The binder covers a stretch of strands and adjoining loops on a DUF2846 domain-containing protein from Gammaproteobacteria. The strands present isoleucines and methionines among polar and charged side chains, while the loops contribute tyrosines and a tryptophan. All structures and effects on binding described here are computed, not measured.

Target sequence: MTPKHYSLILALTGLISSCALPPIPSPTDNTAIIKLYAQPGRSLMADKLDYNWVNDGRYFEVTEGEHRLSLIFQYDATETTGLFSNNSSNITCIITLNAHFEPNKIYTLEARPLINRSQLLLTHNNQTKVLDSSQVNSNCMPY

The binder is a nanobody, which starts as: QVQLQESGGGLVQAGGSLRLSCAASGNISSISTMGWYRQAPGKEREFVAAIFGRRVRKYADSVKGRFTISRDNAKNTVYLQMNSLKPEDTAVYYCASDFRQYWGQGTQVTVSS

A model of the two together, with the target as the first chain:
Amino acid sequence: MTPKHYSLILALTGLISSCALPPIPSPTDNTAIIKLYAQPGRSLMADKLDYNWVNDGRYFEVTEGEHRLSLIFQYDATETTGLFSNNSSNITCIITLNAHFEPNKIYTLEARPLINRSQLLLTHNNQTKVLDSSQVNSNCMPY
Amino acid sequence: QVQLQESGGGLVQAGGSLRLSCAASGNISSISTMGWYRQAPGKEREFVAAIFGRRVRKYADSVKGRFTISRDNAKNTVYLQMNSLKPEDTAVYYCASDFRQYWGQGTQVTVSS
């Protein structure tokens, strides 16, 4: 075995490792997957599941039952005083959701801005519901 | 109830670096956002940097490219790495938690020319 084989292998593995994200998991008999969506120019990311930090901000993986989801939502807003905008028009919200989830399902959560708060839309089987304010709390500030 | 404790301030020459720390204690399980603000003598307190969750960061324009905010969630500590310091960075630096509800006592940073 020659040294050139090791060098070639190392170079290829290094390049491959820097380019790939793992796929989002599929749901199981015991779990559901909640995918996250925001309109272009906005960002919605997973923060905490049941008060524990999540490692991958693209989705939640939950067991059947009640869960508390914490999300970070960012969007740009025009200032309300007319023709001017500033850097503080970038709004960041922490959104919490308490909801029941069924296993073997894929849900999609979408966040949309309201005045001084955010709403969440939950989609499953092409049916979309605006989640009630009793399930959702949001706190938003300019940064 | 959350308590915040800053450390790492001091005197440094222009062009130098400092790292500030902010340790959080108390009922911290619901805390998601932490940040840094600063106040120079005779001026209003101004935003410096914030971290949202694990990885989402925001910076004031005056510090972009020079300052980096990070967190160690196992230690419940947020850091501000300040590089290429200028005399105009001289201020008391304050740590704040979610929605500026909790504040630390501040740490002095002085940048000499």

Residues are numbered sequentially along each chain, without an antibody numbering scheme. In the binder's CDR1, S29 and I31 make backbone hydrogen bonds to target K48, and S32 hydrogen-bonds to target D47. In CDR2, F52 rests against target I72, T92 and Y143, with R54 reaching target W53 and N55, and K58 reaching target N90 and Y143. In CDR3, F99 covers target I94, N139 and M141. Each variant makes replacements in the best binder so far, the incumbent, and is compared with it.

The first variant is D98→E, at a CDR3 position with no lasting target contact. The modelled interaction gets stronger, and this variant becomes the incumbent. Glutamate does not engage the target either, but binder S30 gains target Y51, binder V56 shifts from target M45 to I72, and binder A50 leaves target Y143. The longer side chain may act indirectly, by adjusting how the loops sit.

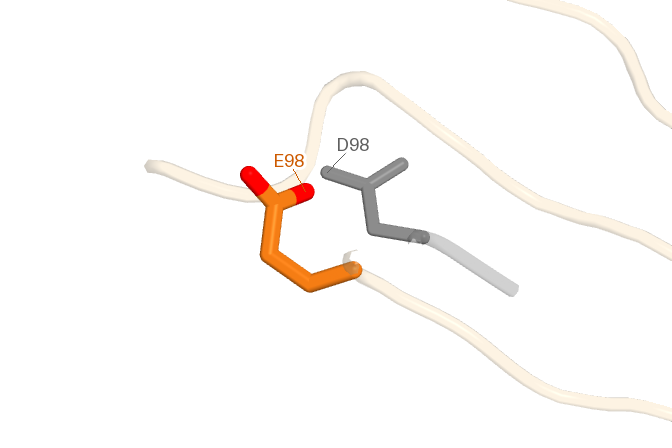
D98→E, with the old side chain gray and the new one orange; target residues, blue in close-ups, are too distant to appear here. Throughout, dashed lines are the polar contacts of just the one model drawn; the text goes by what most predictions agree on, which may be fewer bonds.

S29→E changes a serine that lies against target Y51 and makes a backbone hydrogen bond to target K48. This weakens the modelled interaction. The bond survives, but the Y51 contact disappears, as does that between binder V56 and target I72. A negative charge may be unwelcome near target D47 and D50.

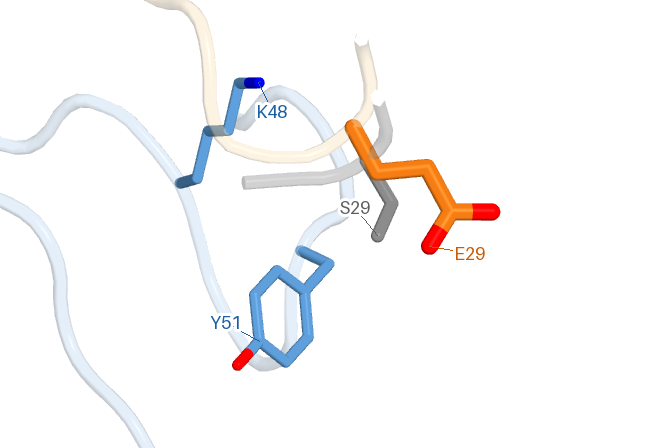
S29→E beside target K48 and Y51.

S29→P puts proline at the same spot by target K48 and Y51. The modelled interaction becomes much weaker. Proline keeps both contacts, although neighbouring binder S30 loses Y51. Its ring restricts the backbone, which may strain this part of CDR1.

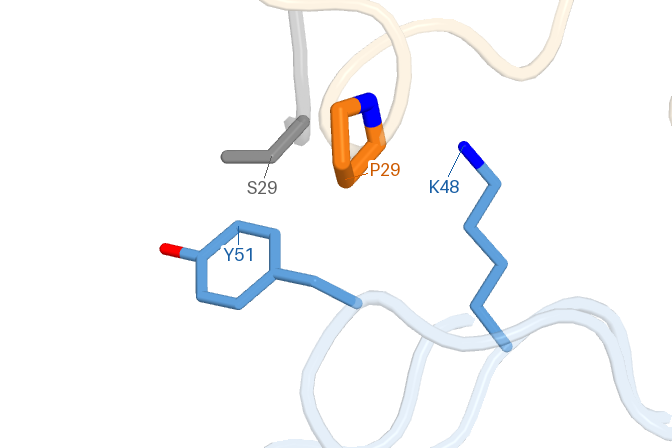
S29→P with target K48 and Y51.

G53→I/F99→N alters a CDR2 glycine that grazes target D47, W53 and I72, and the phenylalanine lying on target I94, N139, C140 and M141. The result is a far weaker modelled interaction, with no reliable placement of the binder. Isoleucine may crowd a tight space, and asparagine gives up a broad nonpolar face, but their effects cannot be separated.

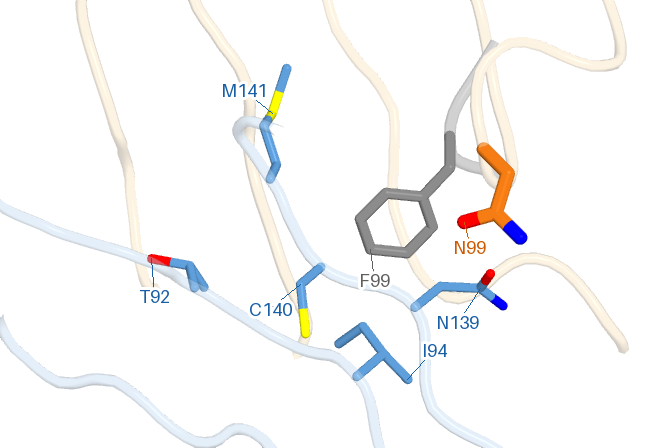
F99→N, overlaid on the incumbent's pose, near target T92, I94, N139, C140 and M141.

S30→Y enlarges a CDR1 serine that touches target Y51. The modelled interaction is essentially unchanged, so the incumbent stays. Tyrosine meets the same residue and adds no partner, suggesting that this position has room for a ring but little use for one.

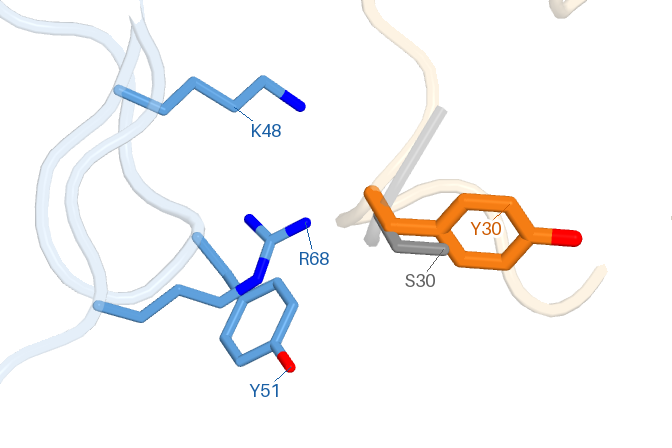
S30→Y near target K48, Y51 and R68.

In G53→L/R55→G, the glycine near target D47, W53 and I72 changes along with an arginine that skims target M45, N55, D56 and G57. The modelled interaction weakens sharply, and no dependable binding arrangement emerges. Both variants with bulk at binder position 53 fare badly, consistent with limited room, though losing the arginine could also loosen CDR2.

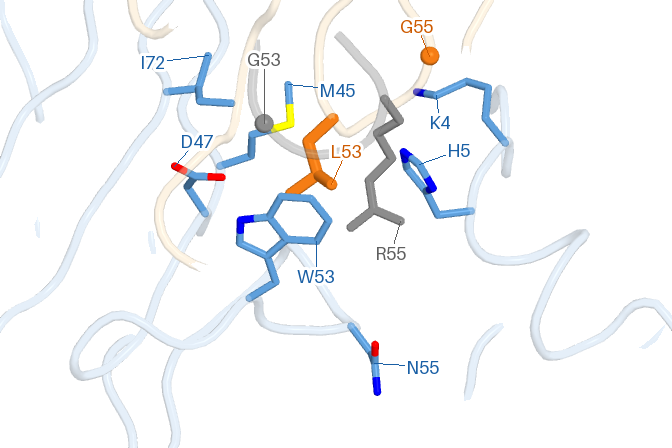
G53→L/R55→G among target residues including M45, D47, W53, N55 and I72.

S29→T adds a methyl group to the serine contacting target K48 and Y51. The modelled interaction comes out weaker. Both contacts persist, so they do not explain the loss. Threonine's branching close to the backbone might favor a different loop shape.

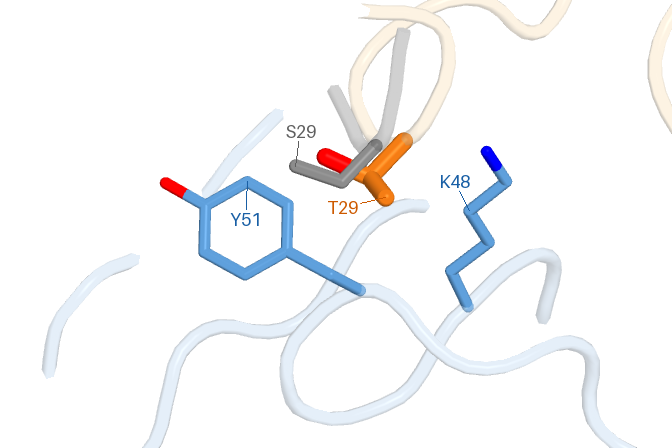
S29→T next to target K48 and Y51.

R54→L/R100→K replaces two arginines. The first lies on target W53 and hydrogen-bonds to target N55 and the V54 backbone, while the second only brushes target Y143. The modelled interaction strengthens, and both replacements are carried forward. L54 retains the tryptophan contact without those hydrogen bonds, and K100 has no persistent partner. Leucine may cover the ring without the cost of partly burying a charge, although either replacement could be responsible.

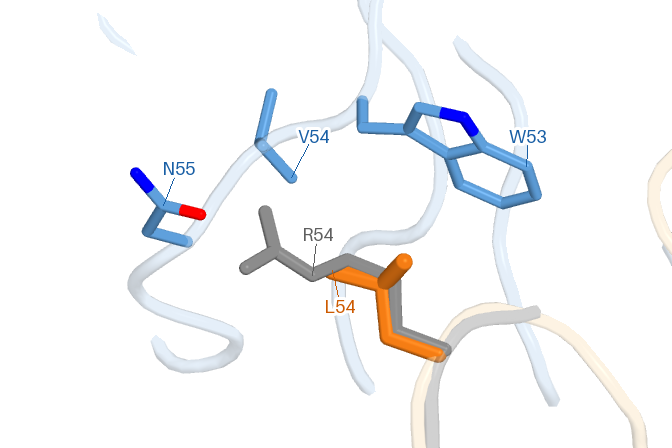
R54→L with target W53, V54 and N55.

S32→Y/F99→S changes the serine bonded to target D47 and the ring over target I94, N139, C140 and M141. A much weaker modelled interaction follows, and the binder's position becomes uncertain. Tyrosine is probably too long to reproduce the serine's bond, while serine at 99 would leave a largely nonpolar patch uncovered.

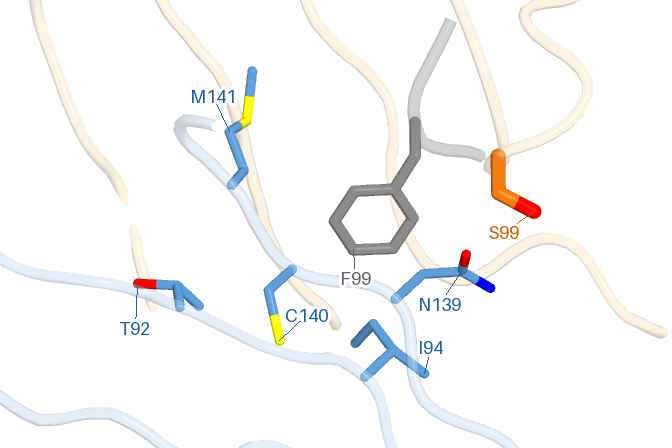
F99→S, overlaid on the incumbent's pose, with target T92, I94, N139, C140 and M141.

V56→F/F99→L exchanges one hydrophobic side chain for another at both the CDR2 contact with target I72 and the CDR3 contact around target I94 and C140. The modelled interaction gets far weaker. F56 meets target M45 and Q74 instead of I72, and L99 loses target C140. Among other shifts, binder F52 trades target I94 and M141 for Y143, and binder K58 loses its bond to target N90. The altered shapes seem to disturb the fit across the strands.

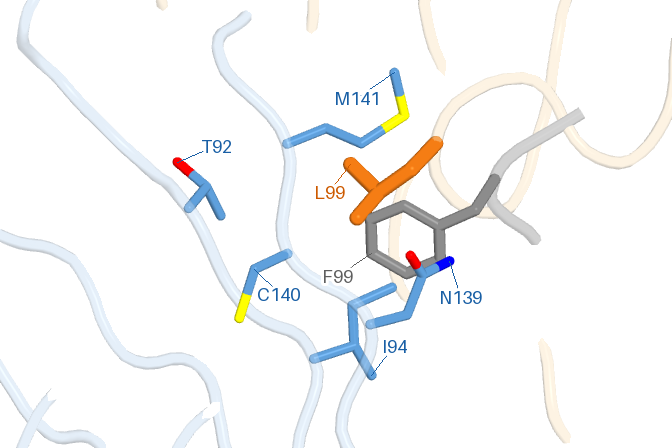
F99→L beside target T92, I94, N139, C140 and M141.

S30→N/F52→H involves the serine against target Y51 and the phenylalanine spanning target I72, T92, I94 and M141. Here the modelled interaction weakens. N30 keeps Y51 and adds a hydrogen bond to target R68, while H52 bonds to target Y143 but loses I94 and M141. The new polar contacts apparently fail to repay the lost hydrophobic coverage.

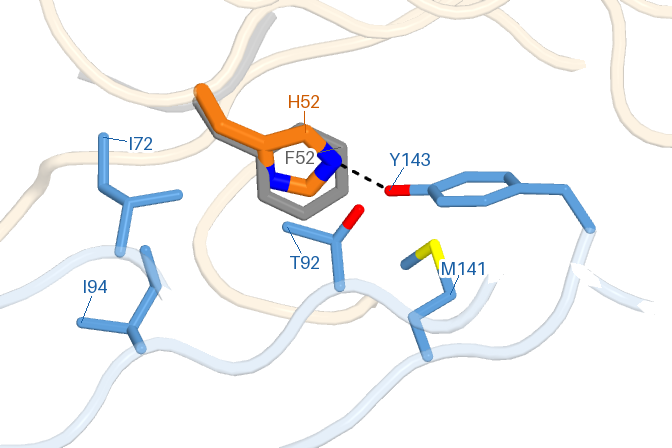
F52→H among target I72, T92, I94, M141 and Y143.

I28→V/T33→L alters CDR1 residues in glancing contact with target K48 and I94, respectively. The modelled interaction grows stronger, making this the incumbent. V28 remains at the edge of K48, L33 lightly touches target M141 as well as I94, and binder S30 draws back from target Y51. Leucine may suit the nonpolar patch better than threonine, but these faint contacts do not establish which replacement helps.

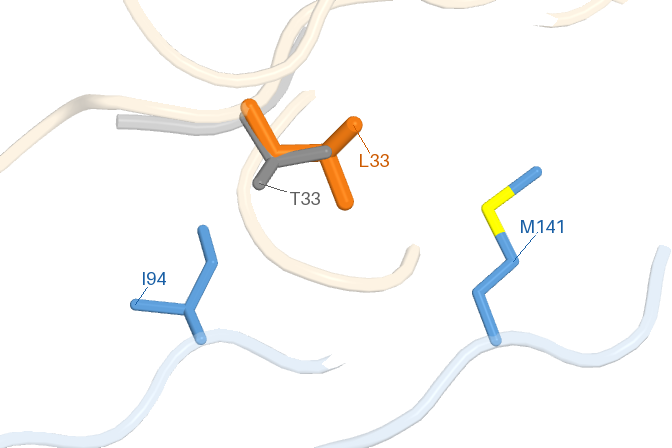
T33→L near target I94 and M141.

S32→F/K58→Y replaces the serine bonded to target D47 and a lysine that lies along target Y143 while hydrogen-bonding to target T92 and the N90 backbone. The modelled interaction is greatly weakened, leaving no trustworthy pose. Phenylalanine lacks the serine's hydroxyl, and a rigid tyrosine is unlikely to mimic the lysine's flexible reach, so either could be at fault.

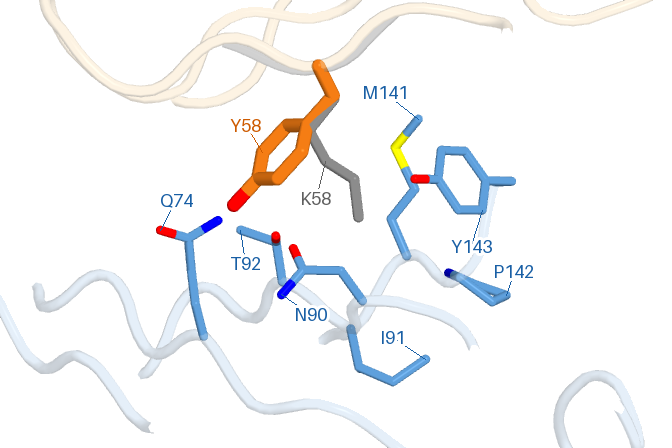
K58→Y, overlaid on the incumbent's pose, with target residues including Q74, N90, T92 and Y143.

S29→F/S30→H brings rings to the position with a backbone bond to target K48 and to its neighbour, now only skirting target K48 and Y51. The modelled interaction holds about level, and the serines stay. Both rings reach Y51, the backbone bond remains, and binder V56 gains target M45. Extra contact with this target tyrosine appears to be worth little.

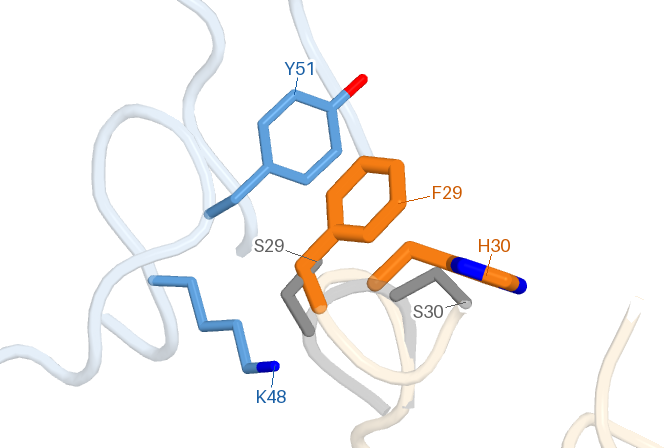
S29→F/S30→H beside target K48 and Y51.

Y59→L/F99→H pairs a CDR2 position lacking any regular target contact with the ring on target I94, N139, C140 and M141. The modelled interaction loses a great deal of strength. L59 stays out of contact, while H99 keeps N139 and M141 and bonds to the N139 backbone, but gives up I94 and C140. As at binder position 52, histidine seems a poor substitute for a nonpolar ring, though L59 could contribute indirectly.

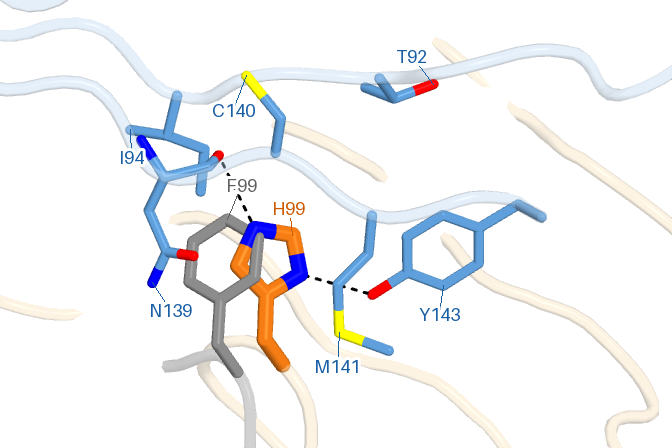
F99→H with target T92, I94, N139, C140, M141 and Y143.

L54→F/F99→L swaps the side chains facing target W53 and the patch around target I94 and M141. This leaves the modelled interaction much weaker. F54 still meets W53, but L99 retains only target N139. New contacts from binder A50 to target M141 and from binder K58 to the target Y143 backbone do not compensate. Reduced coverage at position 99 is a plausible cause.

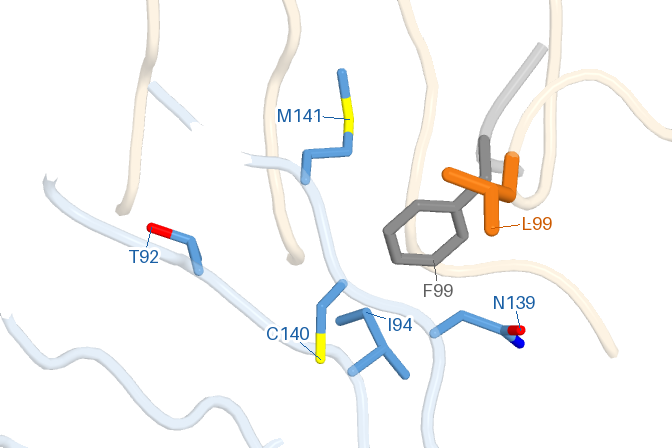
F99→L near target T92, I94, N139, C140 and M141.

S29→R/R57→P changes the serine with a backbone bond to target K48 and a CDR2 arginine without a stable target partner. The modelled interaction scarcely moves, and neither replacement is kept. R29 preserves the bond, adds another to the target D50 backbone and touches target Y51. P57 remains out of contact, and binder V56 gains target M45. Either the additions matter little or the proline offsets them.

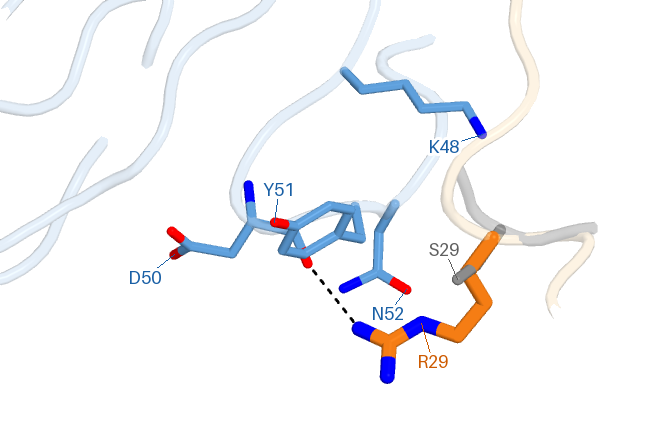
S29→R with target K48, D50, Y51 and N52.

S32→A/L54→W replaces the serine bonded to target D47 and the leucine on target W53. The modelled interaction turns far weaker, and the binder cannot be placed with confidence. Alanine is too small to crowd the site, which points to the missing hydroxyl, although the bulky tryptophan could also disrupt the fit.

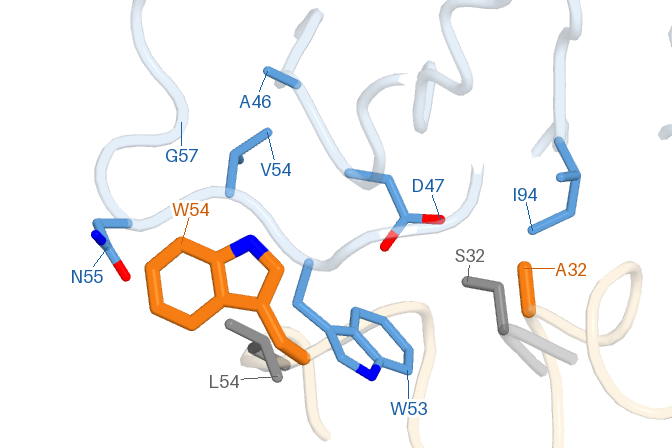
S32→A/L54→W among target residues including D47, W53, N55 and I94.

The best design overall carries I28→V/T33→L/R54→L/D98→E/R100→K. Its modelled interaction is far stronger than that of the starting nanobody, and its interface is predicted with confidence.

Final sequence: QVQLQESGGGLVQAGGSLRLSCAASGNVSSISLMGWYRQAPGKEREFVAAIFGLRVRKYADSVKGRFTISRDNAKNTVYLQMNSLKPEDTAVYYCASEFKQYWGQGTQVTVSS

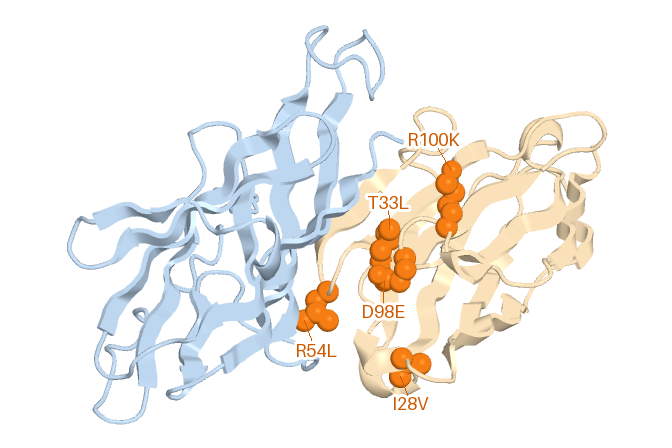
The whole final complex, with the target pale blue, the binder pale orange and side chains that differ from the start as orange spheres.

Against this target, the predictions favor nonpolar coverage of the strands. Binder F52 spans target I72, T92, I94 and M141, and binder F99 covers target I94, N139, C140 and M141. They are supported by binder V56 on target I72 and framework F47 on target M141 and Y143, with binder L33 at the margin. Target W53 is well served by leucine at binder position 54, alongside framework R71 and N73. The favored polar anchors are binder S32 to target D47, the backbone bonds of binder S29 and I31 to target K48, binder R55 to the target N55 backbone, and binder K58 to target N90 and T92.

The predictions disfavor every variant that replaces binder F99 or S32 or enlarges G53, though each also carries a second replacement. They likewise argue against glutamate, proline or threonine at binder position 29, and against trading hydrophobic coverage for new hydrogen bonds. Larger side chains beside target Y51 bring no clear benefit. The predicted gains come from modest changes around the edges of the interface that leave its central rings and main polar anchors in place.